Researcher: The target is large ribosomal subunit protein bL28 from Thermus thermophilus: SKVCEISGKRPIVANSIQRRGKAKREGGVGKKTTGISKRRQYPNLQKVRVRVAGQEITFRVAASHIPKVYELVERAKGLKLEGLSPKEIKKELLKLL

The starting minibinder is: SEEEDERALALLYLQVDLEDLEEEEVDIAIEMVFEAPTVEEGIRRAKAYVAEKKAERAAAENQ

Predicted complex (target, then binder):
Amino acid sequence: SKVCEISGKRPIVANSIQRRGKAKREGGVGKKTTGISKRRQYPNLQKVRVRVAGQEITFRVAASHIPKVYELVERAKGLKLEGLSPKEIKKELLKLL
Amino acid sequence: SEEEDERALALLYLQVDLEDLEEEEVDIAIEMVFEAPTVEEGIRRAKAYVAEKKAERAAAENQ
Repeated sequence: SKVCEISGKRPIVANSIQRRGKAKREGGVGKKTTGISKRRQYPNLQKVRVRVAGQEITFRVAASHIPKVYELVERAKGLKLEGLSPKEIKKELLKLL
Repeated sequence: SEEEDERALALLYLQVDLEDLEEEEVDIAIEMVFEAPTVEEGIRRAKAYVAEKKAERAAAENQ
């Protein structure tokens, strides 16, 4: 019997990094629109969690409108909301405004 | 005041539009509602702004 012997040595391939530039926009965006200096009086928004059609929905509302949110939830009991996503349910409630 | 109350109610109306925005973007939208000549115009402007920002986000990458 005989053994096949192959003297094949190959050096390791060089790792080469080649990426394409992806020079993204830099801070040009939002610089002028952060609105940092505006301090107008608008209400603090509170998060109100309600359950509608078996799903939890969160509203951000001024404290003076928390009762309105609960009113919308009551009115929603007359709507067909099964199968809708929380976002869709929220849309339906807001149509009642 | 009644006008402030109506503008705050407009924010309730916009809840769906504001849900996924960054806090800065929400502040800008709120400002539009309060600075517009009428509540209805404020809502329209804020919705347009929100839609634009959401489109930018979707275009930027798998969002």

Modeller: All structures and effects on binding here are computed, not measured.

Researcher: Should I prioritize L11V+D27W+E31W when choosing which binders to make?

Modeller: No particular reason; predicted binding is about unchanged. On binder helix 2, W27 lies along target K38 through Y42, and W31 against target T34, G35 and Y42, both adding backbone hydrogen bonds. V11 stays peripheral. But the binder shifts, and its L9, L12 and F34 lose contacts, perhaps cancelling the gains. The starting sequence remains the working design.

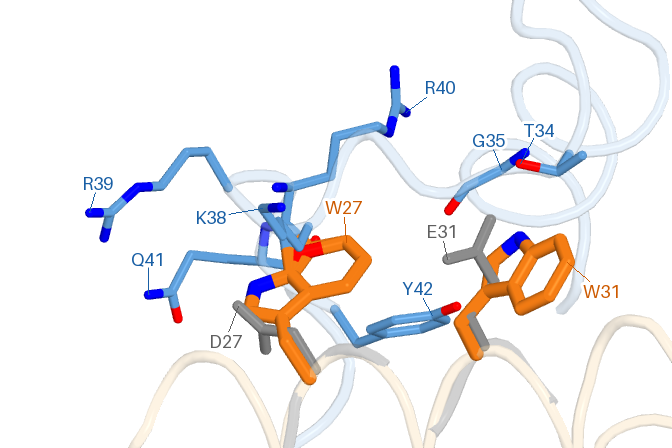
D27W and E31W, old binder overlaid on the new pose, with old side chains gray, new ones orange and target residues, including G35, R40 and Y42, blue. Dashes in these pictures mark polar contacts in a single prediction; the text goes by what most predictions agree on, which may be fewer bonds.

Researcher: Is binding stronger or weaker with E4H+L11M+E24I?

Modeller: Neither; it is predicted about equal, so nothing is kept. On binder helix 1, H4 hydrogen-bonds to target Q41's backbone and M11 rests on target L45, while position 24 stays unengaged. Binder E35 gains a salt bridge to target K38, but binder D20 loses its bridge to target K87 and binder L12 loses some packing, plausibly an even trade.

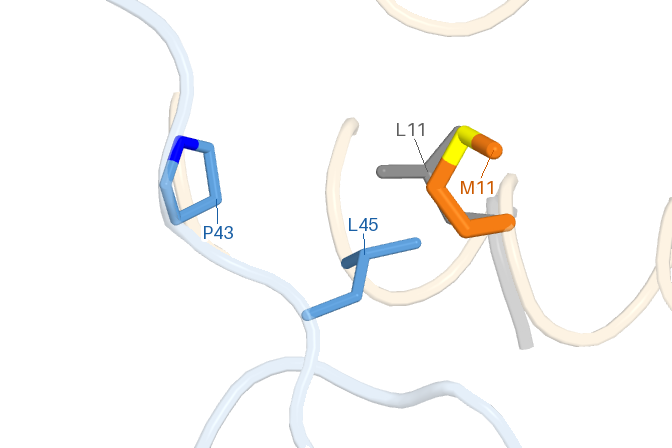
L11M beside target P43 and L45.

Researcher: How would E3D+Q15N change the interaction?

Modeller: It is expected to weaken it. Binder E3 has no lasting contact, whereas Q15, on helix 1, hydrogen-bonds to target R60's backbone and leans on target R60 and K90. Both mutations shorten a side chain, but without a reliable pose neither can be blamed.

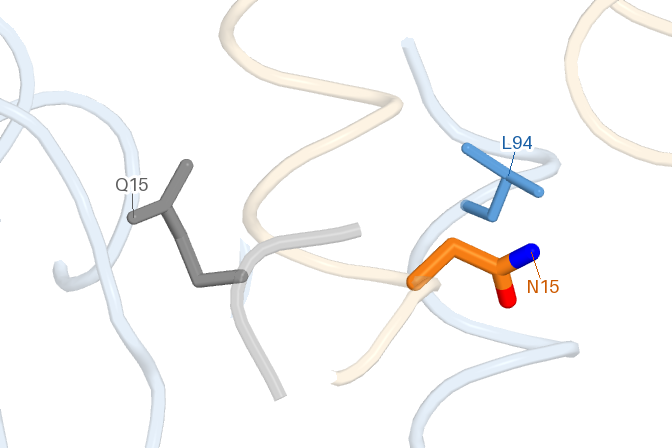
Q15N near target L94, with the old binder overlaid on the new pose.

Researcher: I need a binder at least as good as the working design. Does Y13F+I30N clear that bar?

Modeller: Yes, it roughly matches it in prediction, without replacing it. Binder Y13 sits against target L97, and phenylalanine preserves its ring. Binder I30 meets target Y42, where asparagine would offer less hydrophobic surface. The pose is uncertain, leaving this tolerance unexplained.

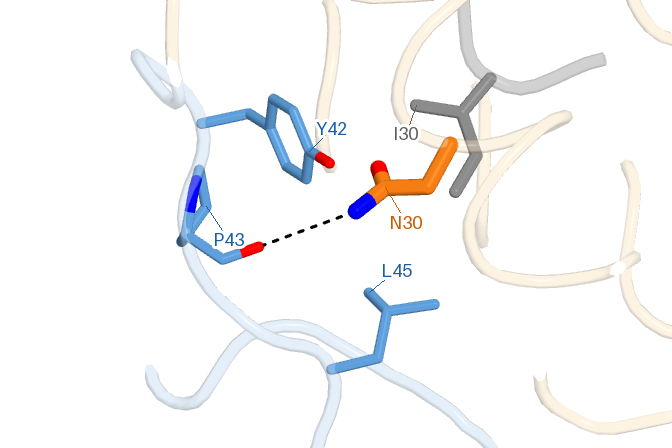
I30N beside target Y42, P43 and L45.

Researcher: Say we engineer in A8L+Q15N+E31M. Gain, loss or no real change?

Modeller: A predicted loss. Binder A8 only grazes target P43, A62 and H65, and binder E31 grazes target K38. Both become larger hydrophobic surfaces while residue 15 shortens. No dependable structure shows which change matters.

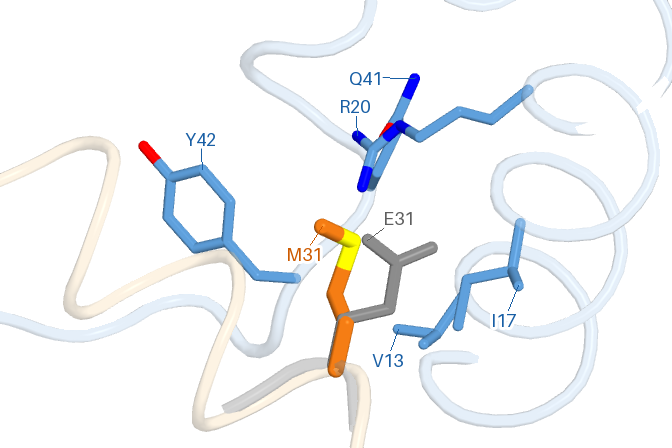
E31M near target Q41 and Y42, with the old binder overlaid on the new pose.

Researcher: Should I prioritize D5E+Q15N+E24D?

Modeller: No, deprioritize it; computed binding falls. Binder D5 brushes target S64 and H65, binder Q15 holds target R60, and binder E24 has no steady partner. Charges are preserved, so side-chain length may matter, but the new contacts are unresolved.

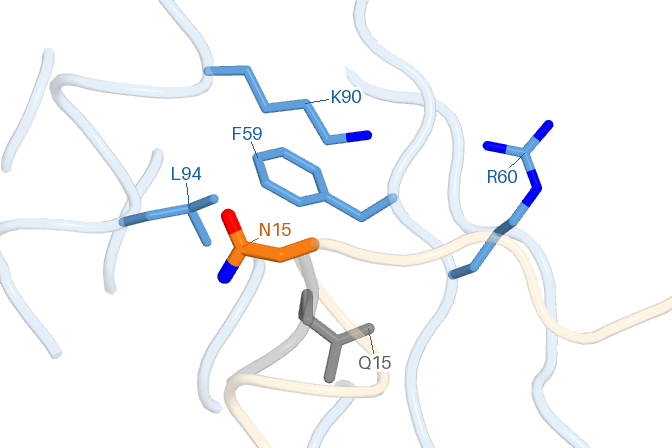
Q15N among target F59, R60, K90 and L94.

Researcher: Stronger or weaker with L12T+E31G+F34I?

Modeller: Weaker, by prediction. Binder L12 nestles among target F59, V61, K68, V69, L94 and L97, a largely hydrophobic pocket that small, polar threonine probably fills poorly. F34I also removes a ring from target Y42 and P43, and glycine may loosen binder helix 2. With the pose unsettled, any could contribute.

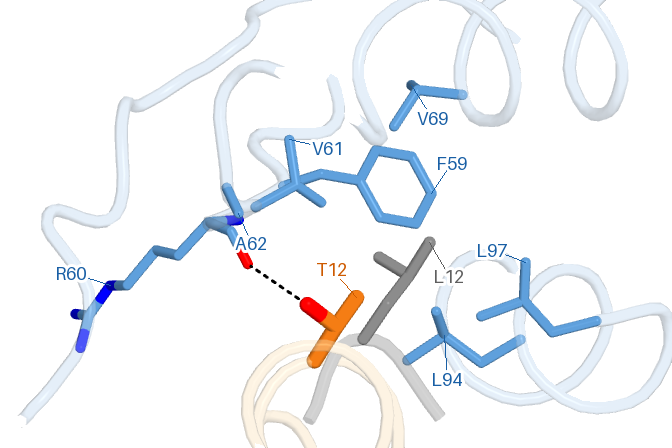
L12T among target F59, V61, V69, L94 and L97.

Researcher: How would L9T+Q15Y+E35S change the interaction?

Modeller: It would probably weaken it, though the prediction leaves doubt. The binder gives up a leucine against target H65 and the amide bonded to target R60; its E35 has no stable contact. Tyrosine might crowd the site, but no trustworthy pose confirms that.

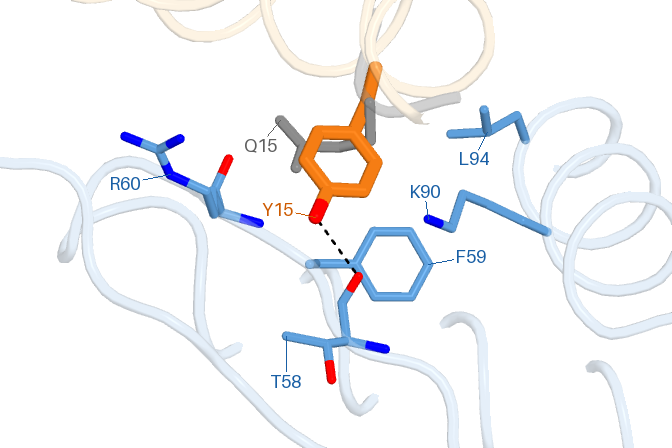
Q15Y near target F59, R60 and K90.

Researcher: Is D5W+E31D at least as good as the working design?

Modeller: No, it is predicted to fall short. Both original residues only skim the target, at its S64, H65 and K38. Tryptophan adds considerable bulk, but the variant's placement is unclear and those light contacts don't explain the loss.

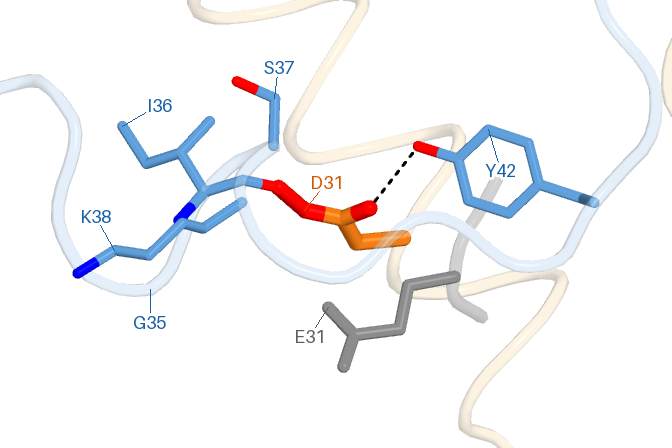
E31D near target G35, K38 and Y42.

Researcher: Suppose we introduce Q15N+E19D+A46V. Gain, loss or no real change?

Modeller: A computed loss. Binder E19 forms a salt bridge with target K90, which binder Q15 also touches, and both are shortened. A46, on binder helix 3, has no persistent target contact. Lacking a credible pose, the cause stays open.

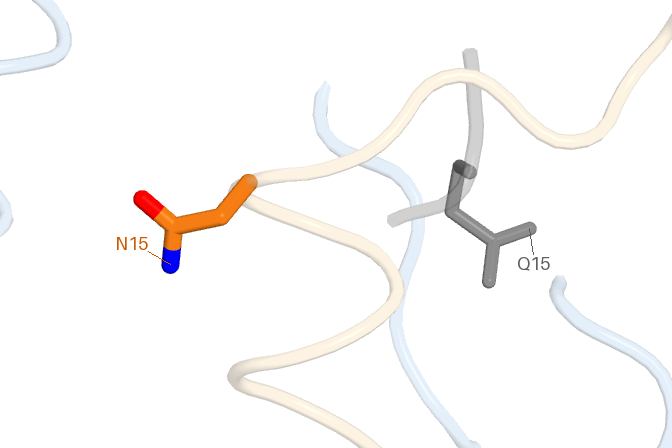
Q15N, with the old binder overlaid on the new pose and no target residue close enough to draw.

Researcher: Does E4R+Q15N deserve priority?

Modeller: Yes; predicted binding rises greatly, and this becomes the working design. Binder N15 keeps the hydrogen bond to target R60's backbone and now lies against target F59. Binder R4 lightly touches target Q41, Y42 and P43, where glutamate brushed only Q41. The pose shifts, bringing binder E35 onto target Y42. The shorter amide may allow a closer fit, but Q15N also appears in losing variants, so any benefit seems to depend on its company. Neither mutation is tested alone.

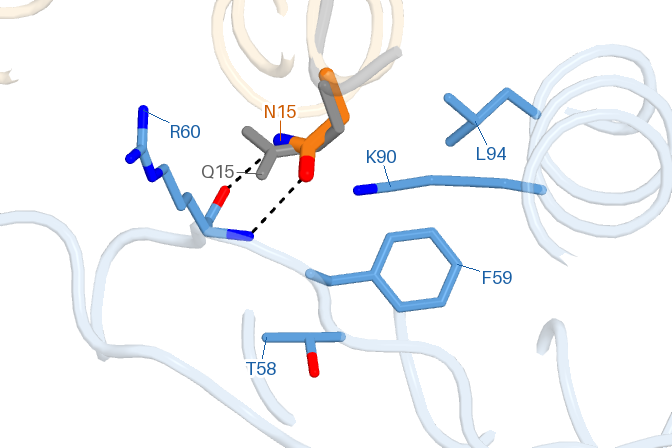
Q15N beside target T58, F59, R60 and K90.

Researcher: Stronger or weaker with R4V+L11Q+D20Q?

Modeller: Far weaker, as modelled. The binder loses its arginine near target Q41, turns polar beside target P43 and L45, and neutralizes the acid paired with target K87. No firm pose emerges to separate these effects.

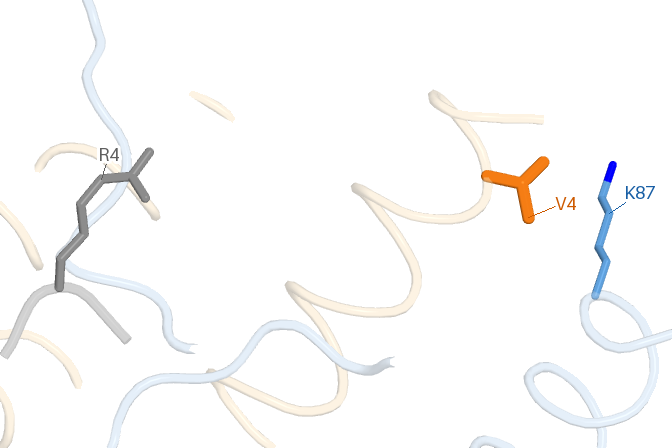
R4V near target K87, with the old binder overlaid on the new pose.

Researcher: What would A8E+Y13R+E31M do to the interaction?

Modeller: It is predicted to strengthen it, and all three carry forward. Where alanine hardly reached, binder E8 fits against target P43 and A62 and hydrogen-bonds to target S64. Binder R13 and M31 preserve contacts with target L97 and Y42, respectively. Binder I30 gains target P43, although binder D5 and D20 lose their bonds to target H65 and K87. The added reach of E8 is a plausible cause, but is not isolated.

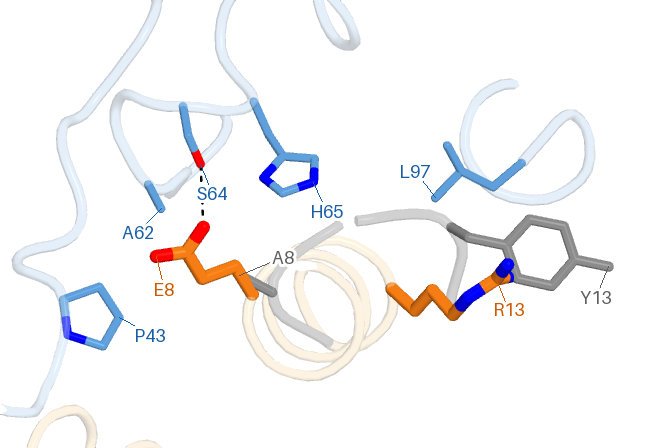
A8E and Y13R with target P43, A62, S64 and L97.

Researcher: Does E8A+E23D+M31E at least match the working design?

Modeller: No, its expected binding falls short. Binder A8 gives up the hydrogen bond to target S64, and binder I30 leaves target P43. Binder D23 still pairs with target R60, and binder E31 still meets target Y42. That suggests position 8 matters, without proving it; gains elsewhere, including binder D20's restored salt bridge, apparently don't compensate.

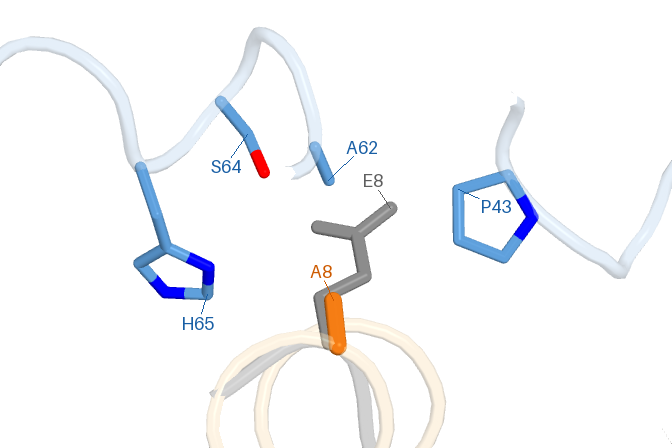
E8A beside target P43, A62, S64 and H65.

Researcher: Say we add E6A+E19D+E22L. Gain, loss or no real change?

Modeller: A predicted gain, and all three are kept. Binder D19 bridges to both target R60 and K90, where glutamate engaged only K90, and binder N15 gains a hydrogen bond to that lysine. Binder positions 6, in helix 1, and 22, in a loop, have no steady contact before or after, though each sheds a negative charge. Aspartate may suit this particular pose, since E19D also features in an earlier losing variant.

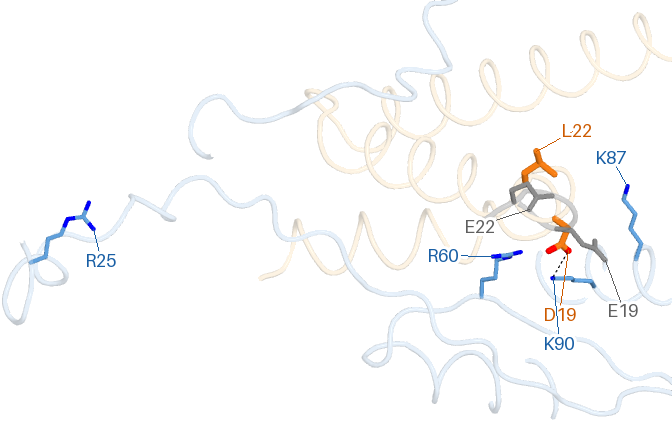
E19D and E22L with target R25, R60, K87 and K90.

Researcher: Which design is best overall?

Modeller: The one carrying E4R+E6A+A8E+Y13R+Q15N+E19D+E22L+E31M, predicted to bind far better than the start, with a confidently modelled interface: SEERDARELALLRLNVDLDDLLEEEVDIAIMMVFEAPTVEEGIRRAKAYVAEKKAERAAAENQ

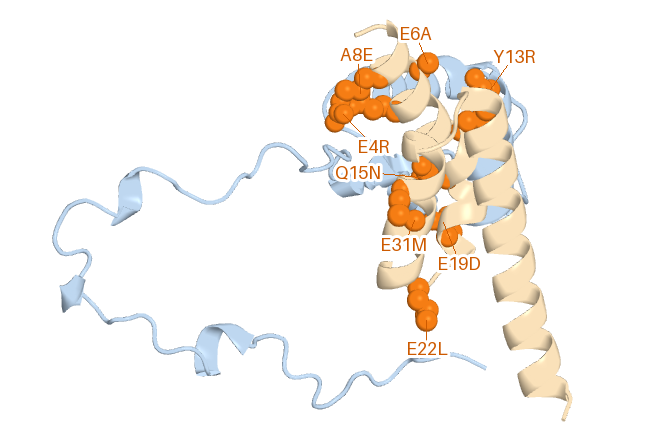
The final complex, target pale blue and binder pale orange, with side chains that differ from the start as orange spheres.

Researcher: What does this target want from a binder?

Modeller: The predictions favor a hydrophobic anchor on binder helix 1: L12 in the pocket around target F59, V61 and L94, flanked by binder L9 and V16. Polar groups surround it, with binder R4 bonding to target Q41's backbone, binder E8 to target S64, and a short amide at 15 to target R60's backbone. Acids at binder 19 and 23 complement target K47, R60 and K90. On binder helix 2, hydrophobic I30, M31 and F34 cover the patch around target Y42.

They disfavor variants that make position 12 small and polar, put bulky aromatics at 5 or 15, or remove R4 or E8 once present. All these mutations come in combinations, so each preference is an inference that may depend on the surrounding sequence.